The target was an ACT domain-containing protein from Desulfobacterales.

Target sequence: MNSTFFRGAWPYAVLDPGEKLPLWAGPAVLLSVTRTQAETTVVCQEENVPAGITCNRSWRCLRVGGVLDFSQTGILSSLTAPLAEEGIPVYVLSTFSTDLILIKEKDLFLAMLALTRSGNRVFSENGQEWLP

Starting nanobody, numbered sequentially along the chain: QVQLVESGGGLVQAGGSLRLSCAASGFTYSPLGTHWYRQAPGKEREWVAAIDNRYGSGHYADSVKGRFTISRDNAKNTVYLQMNSLKPEDTAVYYCNVFTLDEYYELLQYWGQGTQVTVSS

Backbone model:
Amino acid sequence: MNSTFFRGAWPYAVLDPGEKLPLWAGPAVLLSVTRTQAETTVVCQEENVPAGITCNRSWRCLRVGGVLDFSQTGILSSLTAPLAEEGIPVYVLSTFSTDLILIKEKDLFLAMLALTRSGNRVFSENGQEWLP
Amino acid sequence: QVQLVESGGGLVQAGGSLRLSCAASGFTYSPLGTHWYRQAPGKEREWVAAIDNRYGSGHYADSVKGRFTISRDNAKNTVYLQMNSLKPEDTAVYYCNVFTLDEYYELLQYWGQGTQVTVSS
Repeated sequence: MNSTFFRGAWPYAVLDPGEKLPLWAGPAVLLSVTRTQAETTVVCQEENVPAGITCNRSWRCLRVGGVLDFSQTGILSSLTAPLAEEGIPVYVLSTFSTDLILIKEKDLFLAMLALTRSGNRVFSENGQEWLP
Repeated sequence: QVQLVESGGGLVQAGGSLRLSCAASGFTYSPLGTHWYRQAPGKEREWVAAIDNRYGSGHYADSVKGRFTISRDNAKNTVYLQMNSLKPEDTAVYYCNVFTLDEYYELLQYWGQGTQVTVSS
């Protein structure tokens, strides 16, 4: 599977559950907002997050390549299974047309190795392929 | 200017040992890790071993497990590949490859020029 790492780092920021979406969250290349009764979670560019906001930082974002059909199976697992085998934690955000896999920067080298050894092709945002 | 210089290749008899070095210089950003690859004539480039810069853990292709050991000397910015119990099928040009991040968190990679390893029977 062809997949692309976004530039930049993508914190998971947490806000109070009723809090309006803050202006600092966008504009962004990626903006994800998940709201439950317990919390509002924002994933955005790391430099956008103000001091004092509780967040887990230094996530890198891998976009699954192509346009995924809702009827397709096994695409996400073909990427996440090699990562799990190496003990690499991931978070997944799904969009209408694709999945985004978040990987800690500290695990990035091992993640790239695991993905490429499993037959996946990984690209930078400028289109350069990372060779196994 | 970024430079990766491999050294330590040469001619050795089967069963012998060599230690390859990959000396890194000119990096603005700390490397994430180092791979060793090899390529024999008429064959595709083959992954051999890797060392993660943060954890220092070594990872190996099945064909070299137990015979090769990858290590790093942080003070010298040098990665080593200790190759023991060498076989004629280990004959190849060995390349190091280094990954880093720039100020925009873009993944960059660099390749050395290669060092020849020849294992005679």

All structures, and the effect of each swap on binding, were computed rather than measured.

The first variant swapped leucine 108 to alanine in the binder's CDR3, and the model predicted improved binding. Both side chains only grazed target Trp130, so the gain may have arisen nearby: binder Tyr105 now packed on target Arg60 and hydrogen-bonded to target Glu105, though some contacts elsewhere were lost. This variant became the template, the best design so far and the basis for further swaps.

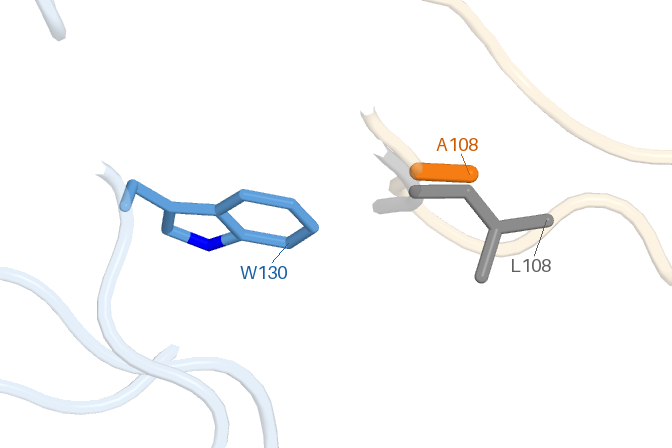
Leucine 108 to alanine beside target Trp130, with the old side chain gray, the new one orange and the target blue. In every panel, a dashed line is a polar contact in that particular model; a bond that most other predictions lack is treated as absent in the text.

Swapping isoleucine 51 to tyrosine and aspartate 52 to tryptophan in CDR2 was predicted to make the binder stick far less tightly. Asp52 had rested against target Phe109, which Ile51 only brushed. The variant could not be placed with confidence. Two bulky rings may have crowded this patch, but neither was tried alone.

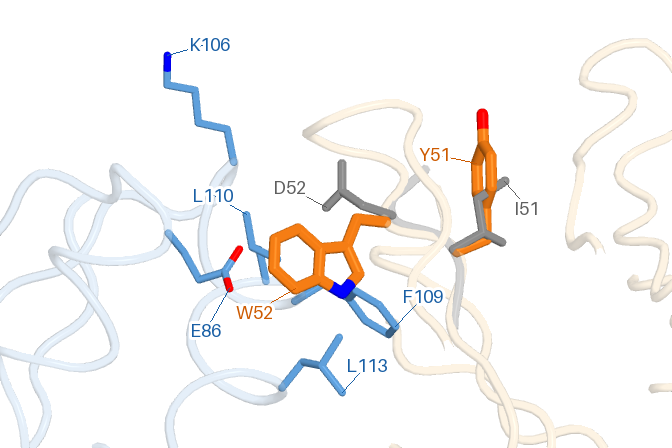
Isoleucine 51 to tyrosine and aspartate 52 to tryptophan, laid onto the template's pose near target Lys106, Phe109 and Leu110.

For leucine 32 to valine in CDR1 with alanine 108 to tyrosine in CDR3, the takeaway was that predicted binding deteriorated. The shorter valine gave up packing on target Leu108, and the tyrosine merely skimmed target Asn126 and Gln128. Binder His35 also lost its packing on target Phe109. New contacts, including a salt bridge from binder Arg54 to target Glu105, apparently did not compensate.

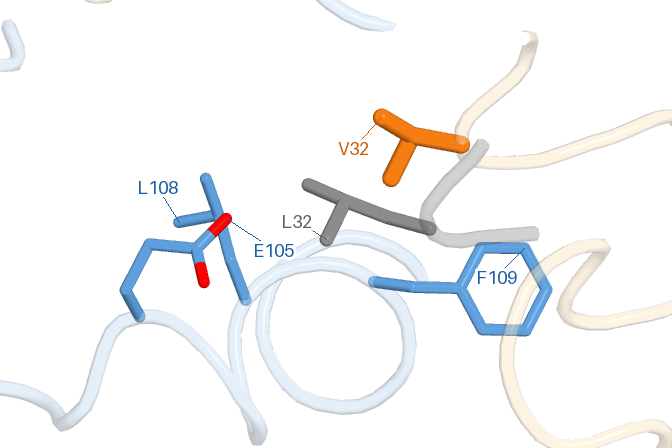
Leucine 32 to valine, with target Glu105, Leu108 and Phe109.

The short version for leucine 101 to phenylalanine with tyrosine 104 to aspartate, both in CDR3, was better predicted binding. Leu101 had packed on target Glu105, whereas the larger ring also reached target Arg60 and Leu108. Binder Glu106 gained a salt bridge to that arginine as Tyr105 stopped packing on it. Position 104 made no lasting contact either way, so the ring offered a plausible explanation, though the swaps were not separated. Both entered the template.

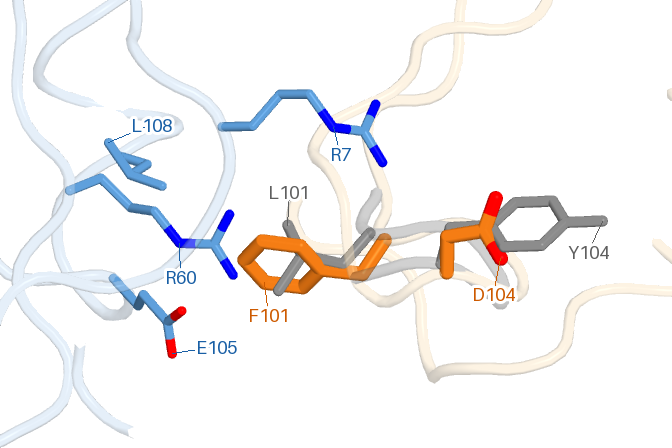
Leucine 101 to phenylalanine and tyrosine 104 to aspartate, with target Arg7, Arg60, Glu105 and Leu108.

With glutamate 106 to tryptophan and glutamine 109 to tryptophan in CDR3, binding was expected to be far poorer. Glu106 had formed salt bridges with target Arg7 and Arg60 and a hydrogen bond to the backbone of target Gly8, while Gln109 lay against target Trp130. No reliable pose emerged. Lost charge pairing, added bulk or both could have been responsible.

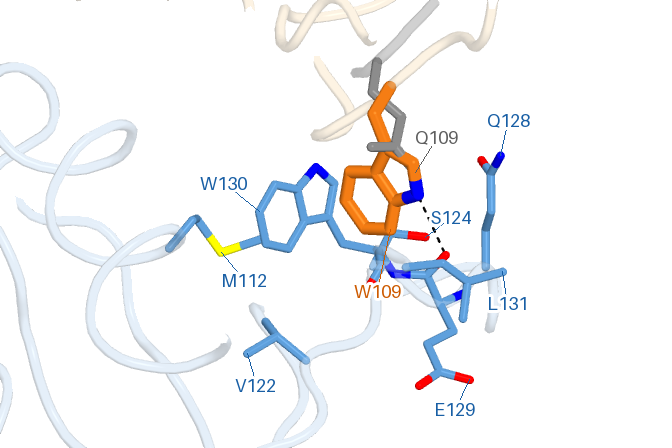
Glutamine 109 to tryptophan, with target Met112, Glu129, Trp130 and Leu131.

For phenylalanine 101 to leucine with tyrosine 105 to aspartate in CDR3, the model predicted impaired binding. Leucine kept target Glu105 and Leu108 but traded Arg60 for Phe5. Asp105 formed a salt bridge with target Arg60 while binder Glu106 lost its own, and the tyrosine's hydrogen bond to target Glu105 disappeared. The new charge pair thus seemed only to replace an existing one.

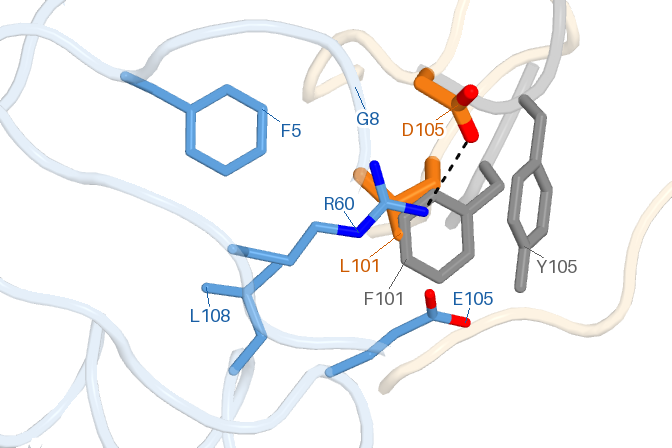
Phenylalanine 101 to leucine and tyrosine 105 to aspartate, with target Phe5, Gly8, Arg60, Glu105 and Leu108.

Put simply, leucine 32 to alanine in CDR1 with aspartate 52 to serine in CDR2 made the modelled binder stick far less tightly. Leu32 had only light contact with target Glu105 and Phe109, and Asp52 had packed on the latter. The smaller side chains may have left that ring poorly supported, but there was no trustworthy pose to confirm it.

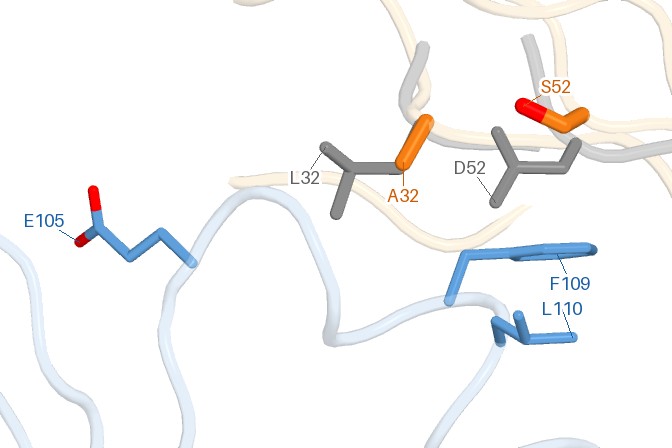
Leucine 32 to alanine and aspartate 52 to serine, laid onto the template's pose near target Glu105, Phe109 and Leu110.

The takeaway for isoleucine 51 to methionine in CDR2 was that predicted binding held steady. Both hydrophobic side chains scarcely reached target Phe109, so the interface had little to gain or lose. The template kept isoleucine.

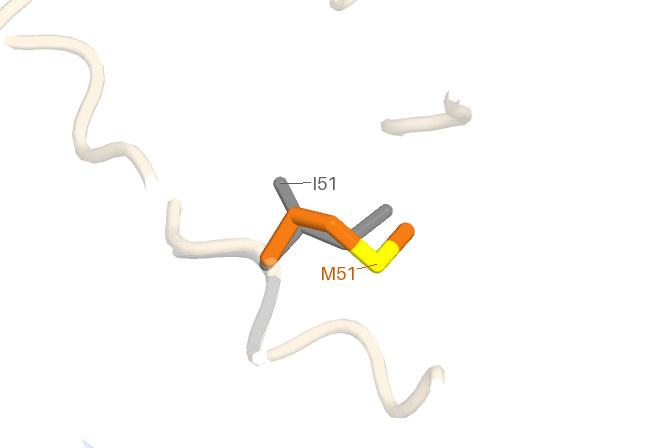
Isoleucine 51 to methionine, with no target residue near enough to draw.

In short, glycine 33 to tyrosine in CDR1 with aspartate 52 to methionine in CDR2 gave far worse predicted binding. Gly33 had grazed target Phe109 and Asp52 had packed on it, but the variant found no dependable placement. Every variant replacing Asp52 had now fared badly, which suggested that it mattered, although each carried a second swap.

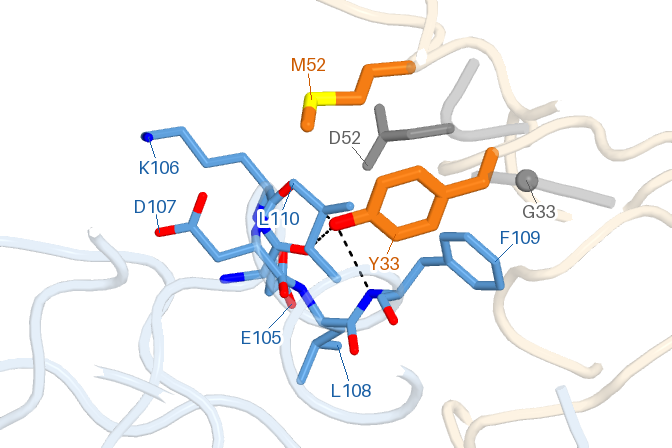
Glycine 33 to tyrosine and aspartate 52 to methionine, with target Glu105 through Leu110.

With arginine 54 to serine in CDR2 and phenylalanine 99 to methionine in CDR3, binding was expected to be better. Serine still packed on target Lys106, added a hydrogen bond to its backbone and removed a positive charge from beside that lysine. The flexible methionine stayed on target Phe109 and Met112 but left Trp130, and binder Gln109 gained a hydrogen bond to the backbone of target Leu131. Either swap could have supplied the benefit, and both joined the template.

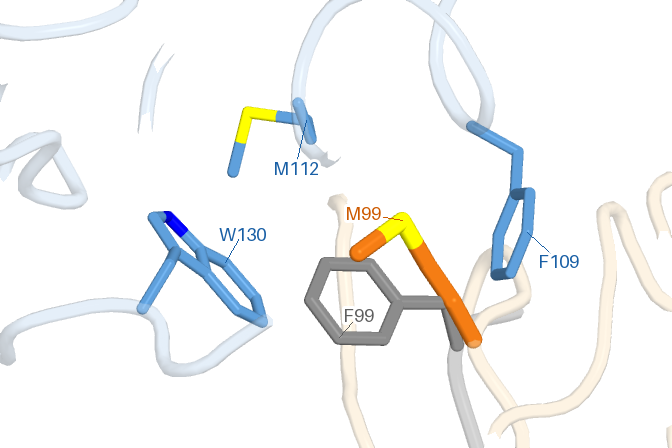
Phenylalanine 99 to methionine, with target Phe109, Met112 and Trp130.

For proline 31 to isoleucine in CDR1 with aspartate 104 to tyrosine in CDR3, the model predicted essentially unaltered binding. Position 31 never settled against the target, and position 104 lost only a glancing contact with target Arg7. This fitted the idea that Phe101 had mattered more than Asp104 in their shared gain.

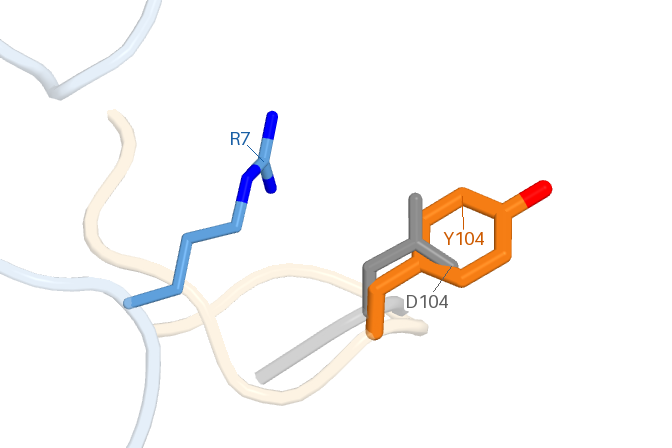
Aspartate 104 to tyrosine, with target Arg7.

Swapping serine 57 to glycine in CDR2 and glutamine 109 to leucine in CDR3 left the modelled binder sticking much as before. Glycine lost the serine's faint contact with target Leu110. Leucine still lay against target Trp130 but lacked the hydrogen bond to target Leu131, so that bond appeared dispensable.

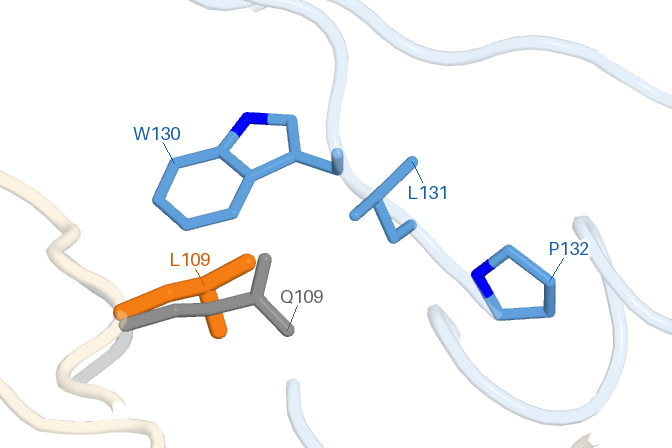
Glutamine 109 to leucine, with target Trp130, Leu131 and Pro132.

For glutamate 106 to aspartate in CDR3, the takeaway was that computed binding held steady. The shorter acid kept the salt bridge to target Arg7 and exchanged the links to target Arg60 and Gly8 for hydrogen bonds to the backbone of target Glu125 and Asn126. It looked like an even trade.

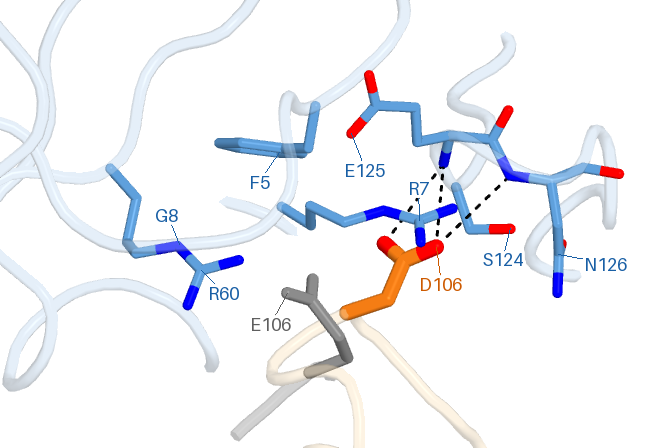
Glutamate 106 to aspartate, with target Arg7, Gly8, Arg60, Glu125 and Asn126.

The short version for threonine 34 to tyrosine in CDR1 was no real change in predicted binding. Despite its size, tyrosine only brushed target Phe109, as threonine had. Binder Ser54 lost its packing on target Lys106 at no evident cost.

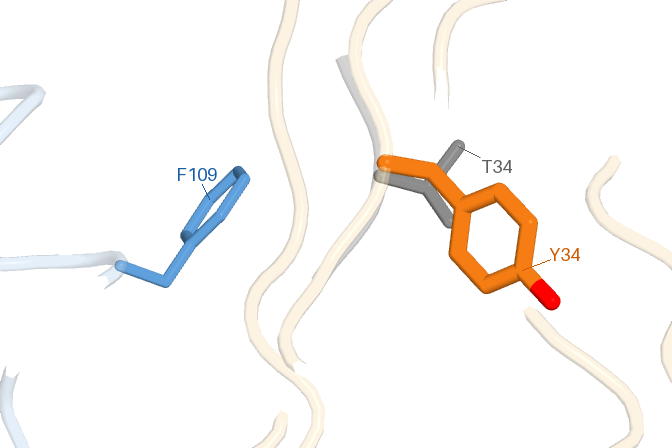
Threonine 34 to tyrosine, with target Phe109.

With tyrosine 105 to aspartate and glutamate 106 to aspartate in CDR3, binding was expected to be comparable. The tyrosine's contacts with target Glu105 vanished, but each acid took one of the target arginines that Glu106 had bridged: Asp105 paired with Arg60, and Asp106 with Arg7. Aspartate at 105 was therefore tolerated in this setting, with Phe101 still present.

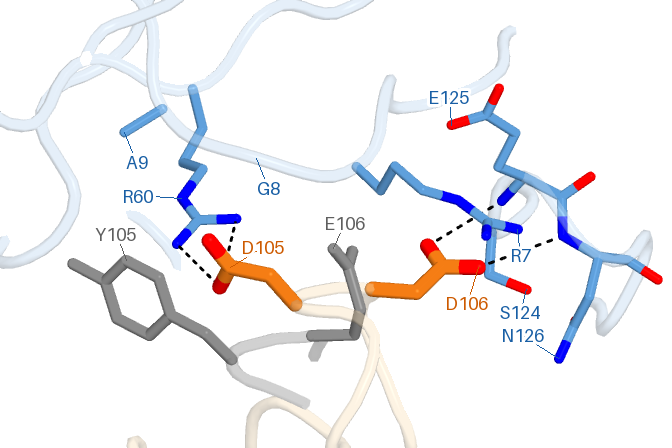
Tyrosine 105 to aspartate and glutamate 106 to aspartate, with target Arg7, Gly8, Arg60 and Glu125.

For serine 54 to asparagine in CDR2 with alanine 108 to serine in CDR3, the model predicted much the same binding. Asparagine packed on target Lys106 without the hydrogen bond to its backbone, hinting that being uncharged mattered more here than that bond. Ser108, like alanine, hardly met target Trp130.

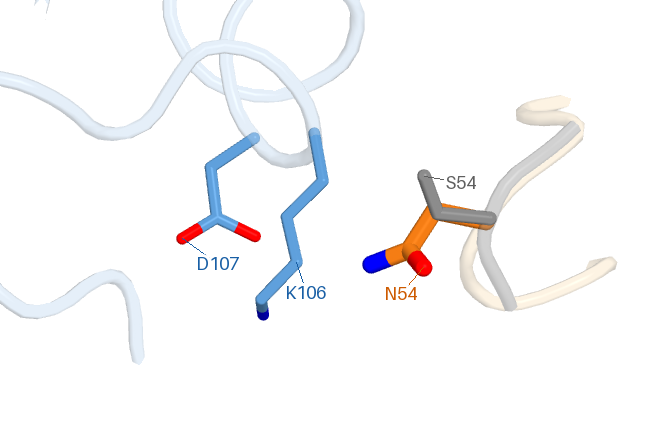
Serine 54 to asparagine, with target Lys106 and Asp107.

The best design was the tenth variant, which carried leucine 108 to alanine, leucine 101 to phenylalanine, tyrosine 104 to aspartate, arginine 54 to serine and phenylalanine 99 to methionine. It was predicted to bind far better than the starting nanobody, with moderate confidence in its interface.

Final sequence: QVQLVESGGGLVQAGGSLRLSCAASGFTYSPLGTHWYRQAPGKEREWVAAIDNSYGSGHYADSVKGRFTISRDNAKNTVYLQMNSLKPEDTAVYYCNVMTFDEDYELAQYWGQGTQVTVSS

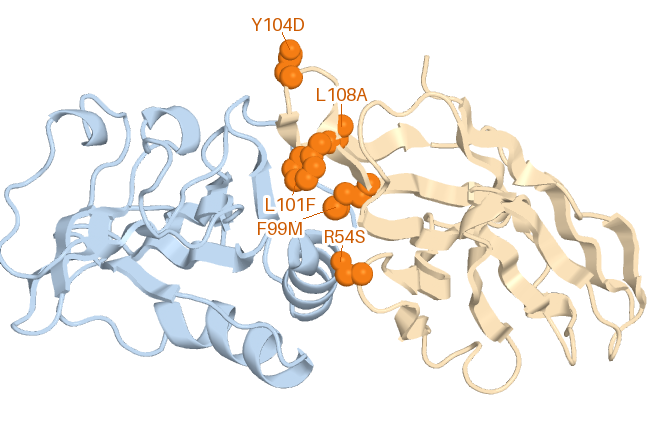
The final complex, with the target pale blue, the binder pale orange and side chains differing from the start as orange spheres.

Overall, the predictions favored a binder that covered the target's hydrophobic helical patch of Phe109, Leu110, Met112 and Leu113, using His35, Trp47, Ala50, Asp52, His59 and Met99. Beside target Lys106 and Asp107, the favored design placed a small, neutral polar residue at 54 and a hydrogen-bonding Tyr55, while framework Tyr37 held the target's terminal Pro132.

In CDR3, the predictions favored an aromatic ring at 101 against target Arg60, Glu105 and Leu108, an acid at 106 facing target Arg7, and a small residue at 108. Binder Leu107 and either glutamine or leucine at 109 covered target Trp130. Binder position 105 suited tyrosine, or aspartate alongside Phe101 and Asp106, and the swaps tried at 31, 34, 57 and 104 appeared to matter little. The changes to avoid, all inferred from paired swaps, were replacing Asp52, shortening Leu32, putting tyrosine at 33, 51 or 108, removing the rings at both 101 and 105, and putting tryptophan at both 106 and 109.